The target is a YCII-related domain-containing protein from Actinoplanes auranticolor.

Target sequence: MKFMLLIYSSTEAGDARSWPEQDQRSKGRAALVEELFDSGEYVDGNMLASLDRSRTVQVDARSATDGPYLEAEGYLAGYDVVDCENLHRAEAIAARLSDATSCVVEIRPIMHFGSDLVTGV

Starting nanobody, numbered sequentially along the chain: QVQLQESGGGLVQAGESLRLSCAASGGTRFIVAMGWFRQAPGKEREFVASIDVDGDKTYAMDFVKGRFTISRDNSKNTLYLQMNSLKPEDTAVYYCAARHRFGFPYEEGGYAYWGQGTQVTVSS

Computed backbone of the complex, before any changes:
């Protein structure tokens, strides 16, 4: 089953960040993803460009608008897609990712061809 | 984990050349870029040049263009910086850095793996 792990950060732009803390978070995600790659559970993932480079397009709009569609207490910093046995396994991976990065992780099941008709996912 | 080791620093006269080397070892499978940064005493660390692992596409700051050349030995995971026409203002500790495919982005473009640095001193 495929799950998108949405990584939300509340960390401000880097003028107050310590180098050791940022390096540790980066290494933490990298180590977890290498484990998932080796287990065959890793599908894909990217970190996203800064929020001020985003554009939004809506139905009936004449042009894109600057910035994200939704503003929240945090911002979407990246995503990882995993293919694992079940939601319980996806939750275990997301907990480790959240712990390693100090980010909030939202789990979104990905619709799969045929499986959505059988399982209702 | 990726480990980086710089070498080739030293004391030279203005107008001379140096070649820096950086050996990458350990888990280099997911390294997507390597680069050089430098830090003069009392200054912030600054980007010098980088090379993408897959395309050999290079990027360099204007203050070193035409003088410094970044390259990579594909068979050995070794990064080089050829520094020509050195100036006293090039005096700094030079750091090798690597970007991991699955790293977390931050101000320095997601470079999380760093060497210990090599001193370059250019006397007038």
């Amino acid at each position: 089953m495929k799950f998108m792990l949405l990584i939300y950060s509340s960390t401000e732009a880097g003028d107050a960040r310590s180098w050791p803390e940022q390096d540790q978070r980066s290494k933490g995600r990298a180590a977890l993803v290498e484990e998932l790659f080796d287990s065959g559970e890793y599908v894909d993932g990217n970190m996203l460009a800064s929020l001020d480079r985003s554009r939004t397009v809506q139905v009936d709009a004449r042009s894109a608008t600057d910035g994200p569609y939704l503003e929240a207490e945090g911002y979407l910093a990246g995503y990882d897609v995993v293919d694992c046995e079940n939601l319980h396994r996806a939750e275990a991976i997301a907990a480790r990712l959240s712990d390693a990065t100090s980010c909030v992780v939202e789990i979104r099941p990905i619709m799969h061809f045929g499986s959505d008709l059988v399982t209702g996912v | 984990q990726v480990q980086l080791q710089e070498s080739g620093g030293g004391l030279v006269q203005a107008g001379e050349s140096l070649r820096l080397s950086c050996a990458a070892s350990g888990g280099t499978r997911f390294i997507v870029a390597m680069g050089w940064f430098r830090q003069a005493p009392g200054k912030e660390r600054e980007f010098v040049a980088s090379i993408d692992v897959d395309g050999d596409k290079t990027y360099a700051m204007d203050f070193v263009k035409g003088r410094f050349t970044i390259s990579r030995d594909n068979s050995k995971n070794t990064l080089y910086l050829q520094m020509n026409s050195l100036k006293p203002e090039d005096t700094a500790v030079y750091y090798c850095a690597a970007r991991h495919r699955f790293g977390f982005p931050y101000e320095e473009g997601g470079y999380a793996y760093w060497g210990q640095g090599t001193q370059v001193t250019v006397s007038s």

All structures and binding outcomes here are computed, and none has been measured.

The first trial replaces the binder's Phe102, in CDR3, with leucine. Phe102→Leu is predicted to bind far worse than the starting design. The phenylalanine lies against target Val33 and Tyr42 while its backbone hydrogen-bonds to target Arg29. With leucine, the complex has no reliable predicted arrangement. Since leucine is also hydrophobic, the site probably needs the size or flatness of a ring.

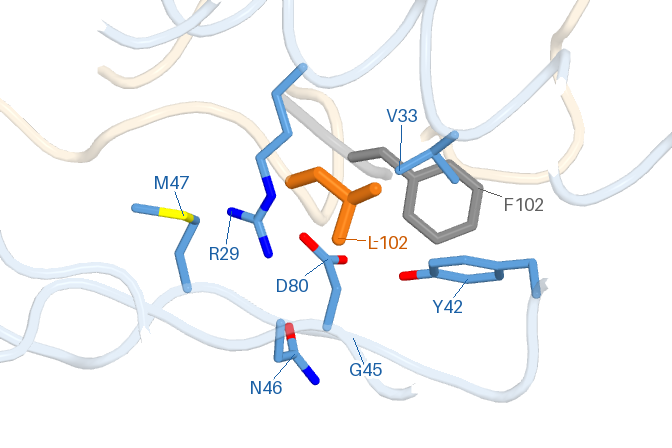
Phe102→Leu near target Arg29, Val33 and Tyr42, with the old side chain in gray, the new one in orange and target residues in blue. In every panel, a dashed line is a polar contact in that particular model; the discussion ignores those that don't recur across predictions.

The next trial pairs Phe102→Tyr with Glu108→Arg, both in CDR3, and comes out ahead in the prediction. Tyr102 keeps the phenylalanine's contacts and adds a main-chain hydrogen bond with target Ala30. Arg108 rests against target Trp19, as the glutamate did, but its positive charge also allows a salt bridge with target Asp23. Meanwhile, binder Tyr106 trades its contacts with Trp19 and Asp23 for one with target Ser26. Either replacement could account for the gain, and both are carried forward in the new incumbent.

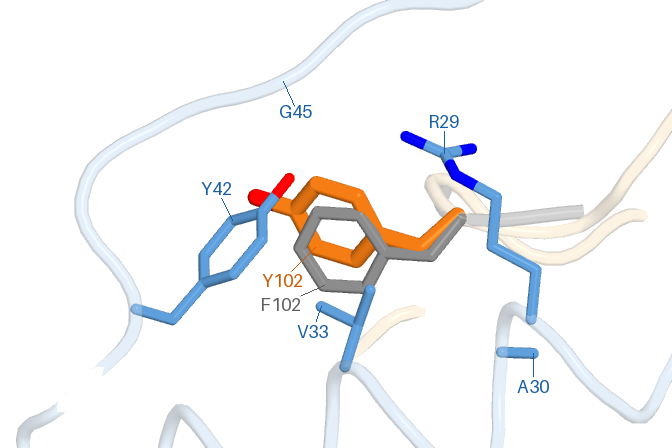
Phe102→Tyr with target Arg29, Ala30, Val33 and Tyr42.

His100→Asp and Pro105→Tyr, tried together in CDR3, underperform badly in silico. In the incumbent, His100 sits against target Ala30 and Glu34 and hydrogen-bonds to the latter, while Pro105 touches target Met47. The variant cannot be placed with confidence. An aspartate could be repelled by Glu34, and losing the proline could loosen the loop, but the trial cannot separate these effects.

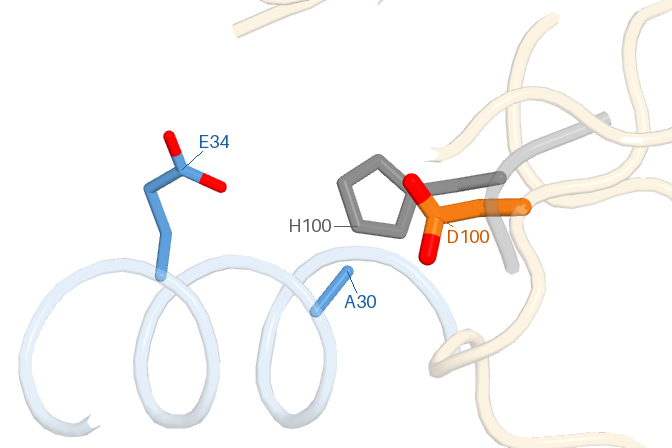
His100→Asp beside target Ala30 and Glu34.

With Tyr102→Val, predicted binding is sharply reduced. Valine still touches target Arg29, Val33 and Tyr42, but the backbone hydrogen bonds to Arg29 and Ala30 disappear. Neighboring binder Arg101 also loses its hydrogen bonds to target Gly45 and Asn46. As with leucine, an aliphatic group seems a poor substitute for the ring, which may hold this stretch of CDR3 in register.

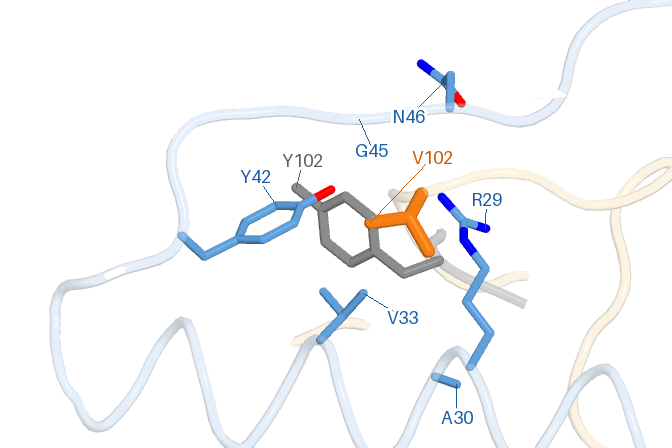
Tyr102→Val among target Arg29, Ala30, Val33, Tyr42, Gly45 and Asn46.

Tyr106→Ser, further along CDR3, outperforms the incumbent in silico. The tyrosine lay along target Gln22, Arg25 and Ser26, whereas serine only grazes Gln22. The gains are elsewhere: binder Phe104 regains contact with target Arg25, framework Arg45 forms a salt bridge with target Asp23, and the backbone of binder Gly110 hydrogen-bonds to that same aspartate. Binder Arg108 gives up its own bridge to Asp23, and Arg101 and Phe104 each lose a hydrogen bond. Removing the bulky ring plausibly lets the loop settle better against the helix. Ser106 joins Tyr102 and Arg108 in the incumbent.

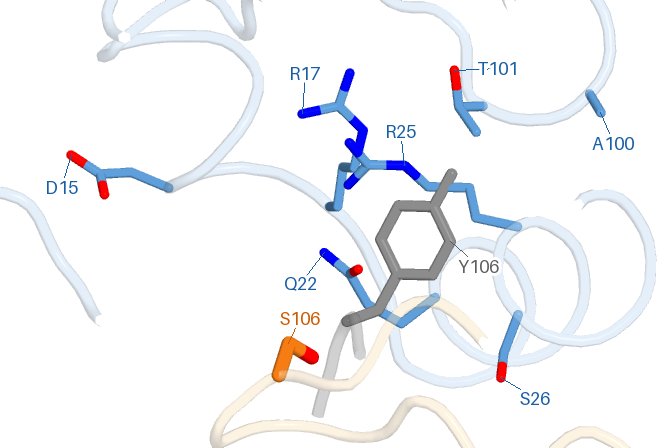
Tyr106→Ser near target Gln22, Arg25 and Ser26.

A trial combining His100→Leu and Tyr102→Asn falls far behind in the prediction. Leucine cannot reproduce the histidine's hydrogen bond to target Glu34. Asparagine is small and polar, ill suited to the patch of target Val33, Phe37 and Tyr42 that the tyrosine now covers. No dependable binding geometry emerges, and either change could be responsible.

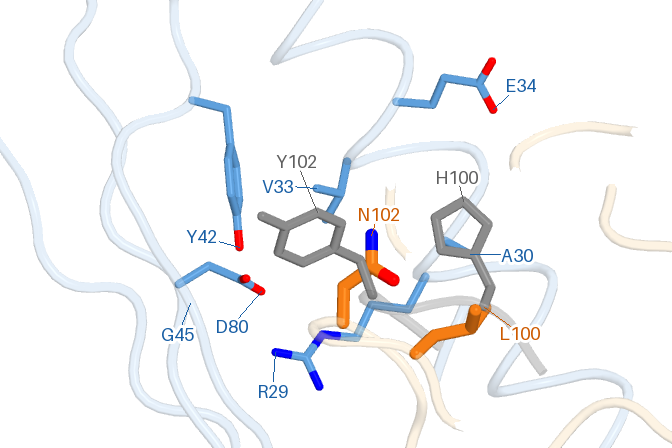
His100→Leu and Tyr102→Asn with target Arg29, Ala30, Val33, Glu34 and Tyr42.

Phe104→Ile with Ser106→Pro is predicted to bind much worse. Binder Phe104 reaches from target Arg25 and Ser26 across to Met47, Thr101 and Cys103. Isoleucine keeps the backbone hydrogen bond to Ser26 and some of the packing, but no longer reaches Thr101 or Cys103. Pro106 loses the serine's light touch on target Gln22 and restricts the backbone. An underfilled site at 104 and a strained loop are both reasonable explanations.

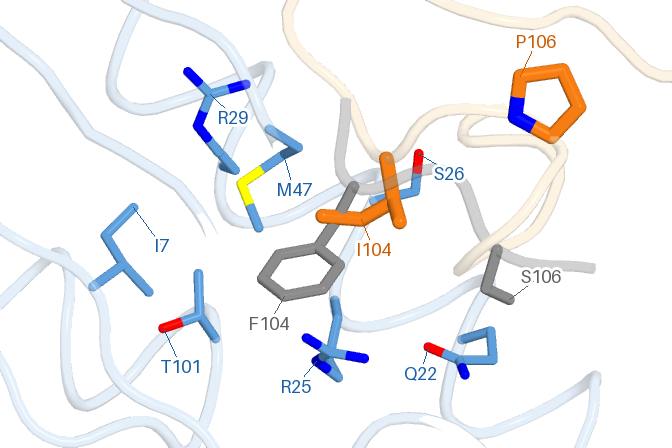
Phe104→Ile and Ser106→Pro near target Gln22, Arg25, Ser26, Met47 and Thr101.

Tyr102→Asn is next tried with Gly103→Ala, and predicted binding is reduced. Asn102 holds on to target Arg29 but leaves Ala30, Val33, Phe37 and Tyr42. The backbone hydrogen bond from binder Gly103 to target Arg29 is lost, and the alanine only brushes target Ser26 and Met47. In CDR1, the binder's own Arg29 and Phe30 pick up contacts with the vacated hydrophobic patch, apparently without making up the loss. The alanine's share of the penalty is unknown.

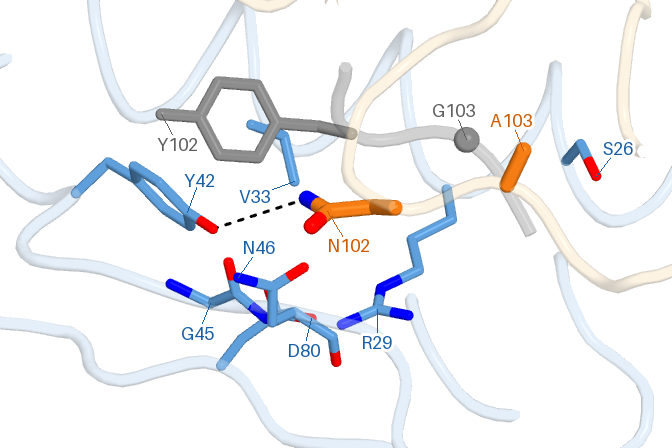
Tyr102→Asn and Gly103→Ala with target Ser26, Arg29, Val33 and Tyr42.

Pro105→Tyr together with Arg108→Tyr underperforms by a wide margin in silico. Tyr105 still meets target Met47, and Tyr108 keeps target Trp19 while adding packing and a hydrogen bond with target Gln22. However, binder Phe104 comes away from target Ser26, and the salt bridge between binder Arg45 and target Asp23 breaks. The new rings seem to make local contacts at the expense of the overall fit.

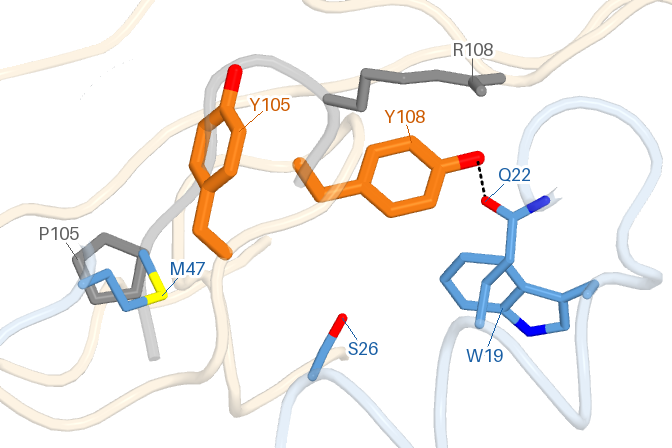
Pro105→Tyr and Arg108→Tyr with target Trp19, Gln22, Ser26 and Met47, the old binder laid onto the new pose.

When Arg108→Tyr is paired with Ala112→Ser, also in CDR3, the design comes out far behind in the prediction. Tyr108 stays against target Trp19. Ala112 touched target Ser26 and Lys27, and the more polar serine keeps only Ser26. Binder Arg45 again loses target Asp23, and the backbone of binder Gly110 loses its hydrogen bonds to Asp23 and Ser26. The recurrence casts suspicion on Tyr108, though it has not been tested alone.

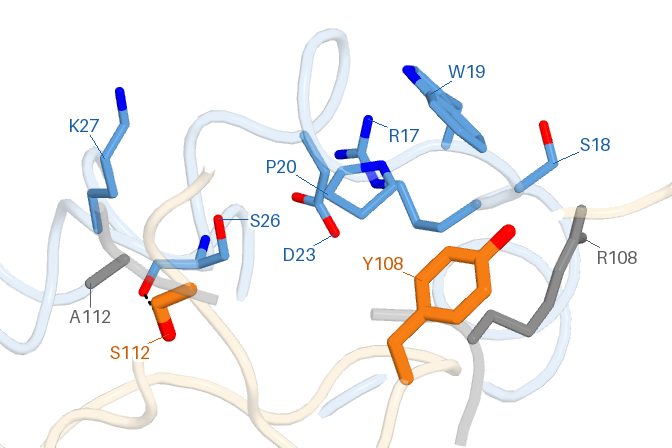
Arg108→Tyr and Ala112→Ser near target Trp19, Asp23, Ser26 and Lys27.

Arg108→Leu on its own is predicted to bind far worse. Leucine contacts target Trp19 just as arginine does, so the direct contacts do not explain the drop. Once more, the polar links from binder Arg45 and Gly110 to the target helix vanish, and new packing by binder Tyr113 and Trp114 does not appear to compensate. Arginine may help position this part of the loop, perhaps through its length and a cation–π interaction with the tryptophan.

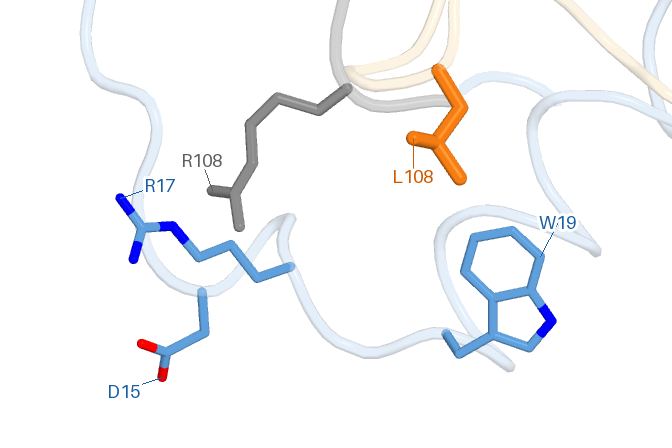
Arg108→Leu with target Asp15, Arg17 and Trp19.

Asp56→Gly, in CDR2, leaves predicted binding essentially unchanged. Neither residue makes lasting contact with the target, so removing the charge and freeing the backbone here seem to matter little. The incumbent keeps its aspartate.

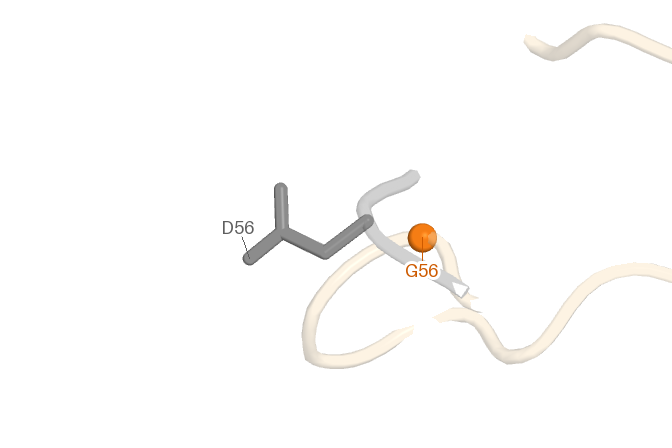
Asp56→Gly, with no target residue close enough to be drawn.

Tyr102→Phe and Arg108→Glu restore the starting residues while keeping Ser106, and the result underperforms in silico. Phe102 retains the backbone hydrogen bonds and the packing with target Val33 and Tyr42, but loses target Phe37. Glu108 still touches target Trp19, yet binder Arg45 and Gly110 lose their polar links to the helix. This supports keeping Tyr102 and Arg108 as a pair. The penalty is milder than for Arg108→Leu, so charge alone is unlikely to explain the preference at 108.

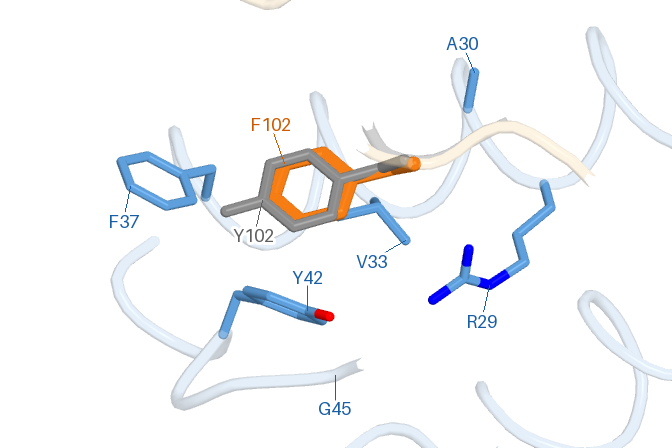
Tyr102→Phe among target Arg29, Ala30, Val33, Phe37 and Tyr42.

The CDR2 replacement Asp52→Glu comes out about level in the prediction. It lengthens an acidic side chain that has no steady contact with the target before or after. Binder Arg108 slips off target Trp19 with no evident cost, which suggests that this contact is not the whole of the arginine's value. The incumbent stands.

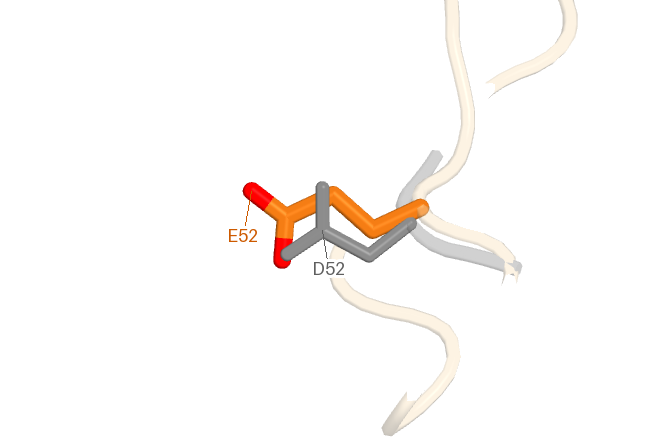
Asp52→Glu, with no target residue near enough to show.

Predicted binding is also about the same with Arg99→Lys, near the start of CDR3. The positive charge is preserved, and neither side chain engages the target consistently. Binder Arg101 recovers a hydrogen bond to the backbone of target Gly45, but this brings no clear benefit and the lysine is not kept.

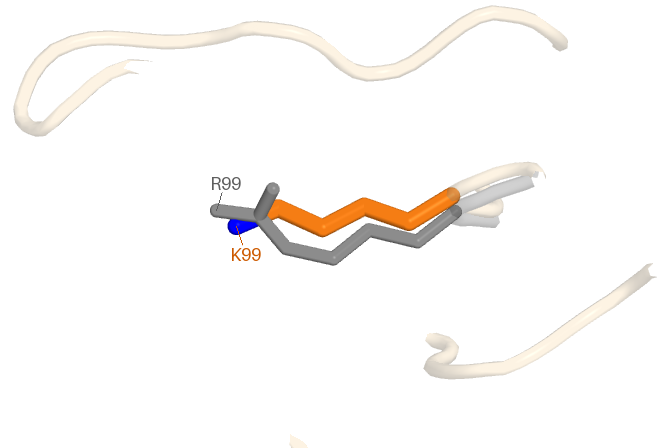
Arg99→Lys, with no target residue within drawing range.

Ser106→Gly is predicted to bind far worse. Both residues make only glancing contact with target Gln22, but with glycine the binder loses the Arg45 salt bridge to target Asp23 and the Gly110 hydrogen bonds to target Asp23 and Ser26. Smaller is therefore not always better at this position. Glycine may leave the loop too flexible, whereas serine could relieve the tyrosine's bulk while still supporting the loop's shape.

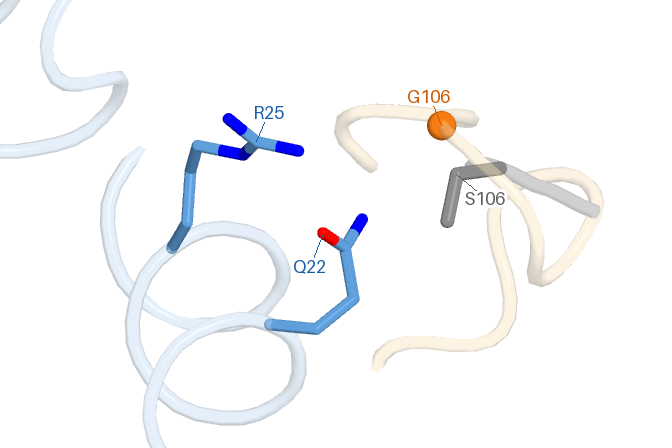
Ser106→Gly beside target Gln22 and Arg25.

The best design overall carries Phe102→Tyr, Tyr106→Ser and Glu108→Arg. It is predicted to bind far better than the starting nanobody, although the modelled interface is only moderately confident.

Final sequence: QVQLQESGGGLVQAGESLRLSCAASGGTRFIVAMGWFRQAPGKEREFVASIDVDGDKTYAMDFVKGRFTISRDNSKNTLYLQMNSLKPEDTAVYYCAARHRYGFPSERGGYAYWGQGTQVTVSS

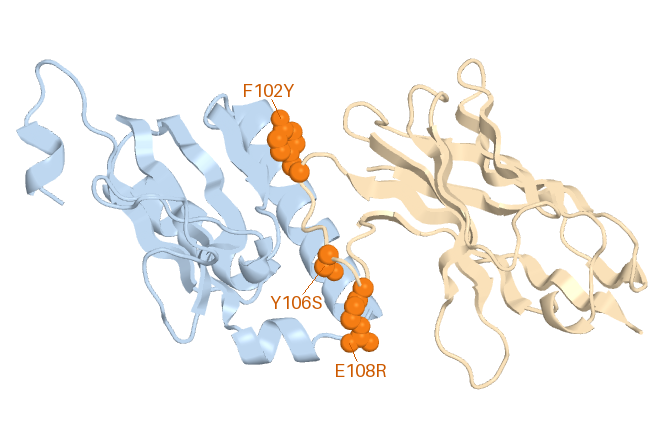
The whole final complex, with the target in pale blue, the binder in pale orange and the side chains that differ from the start as orange spheres.

The predictions favor a binder that lays CDR3 along the target's helical surface from Trp19 to Phe37. Binder position 102 needs an aromatic ring over target Val33, Phe37 and Tyr42, with tyrosine in the best design. Phe104 spans target Arg25, Ser26, Met47, Thr101 and Cys103, and His100 offers a hydrogen bond to target Glu34. These two, along with Gly103, Pro105 and Ala112, look worth keeping, though each was changed only in combination. Binder Phe30 and Arg101, never varied, add packing against target Phe37 and a hydrogen bond to target Asn46.

At the other end of the interface, the predictions favor a small polar serine at binder position 106 and arginine at 108. Together they appear to let framework Arg45 and the Gly110 backbone engage target Asp23, which also hydrogen-bonds to binder Tyr111 and Trp114. The choices to avoid are non-aromatic residues at 102, glycine or a bulky tyrosine at 106, and leucine or probably tyrosine at 108. The replacements tried at binder positions 52, 56 and 99, none of which steadily contacts the target, offer no predicted gain.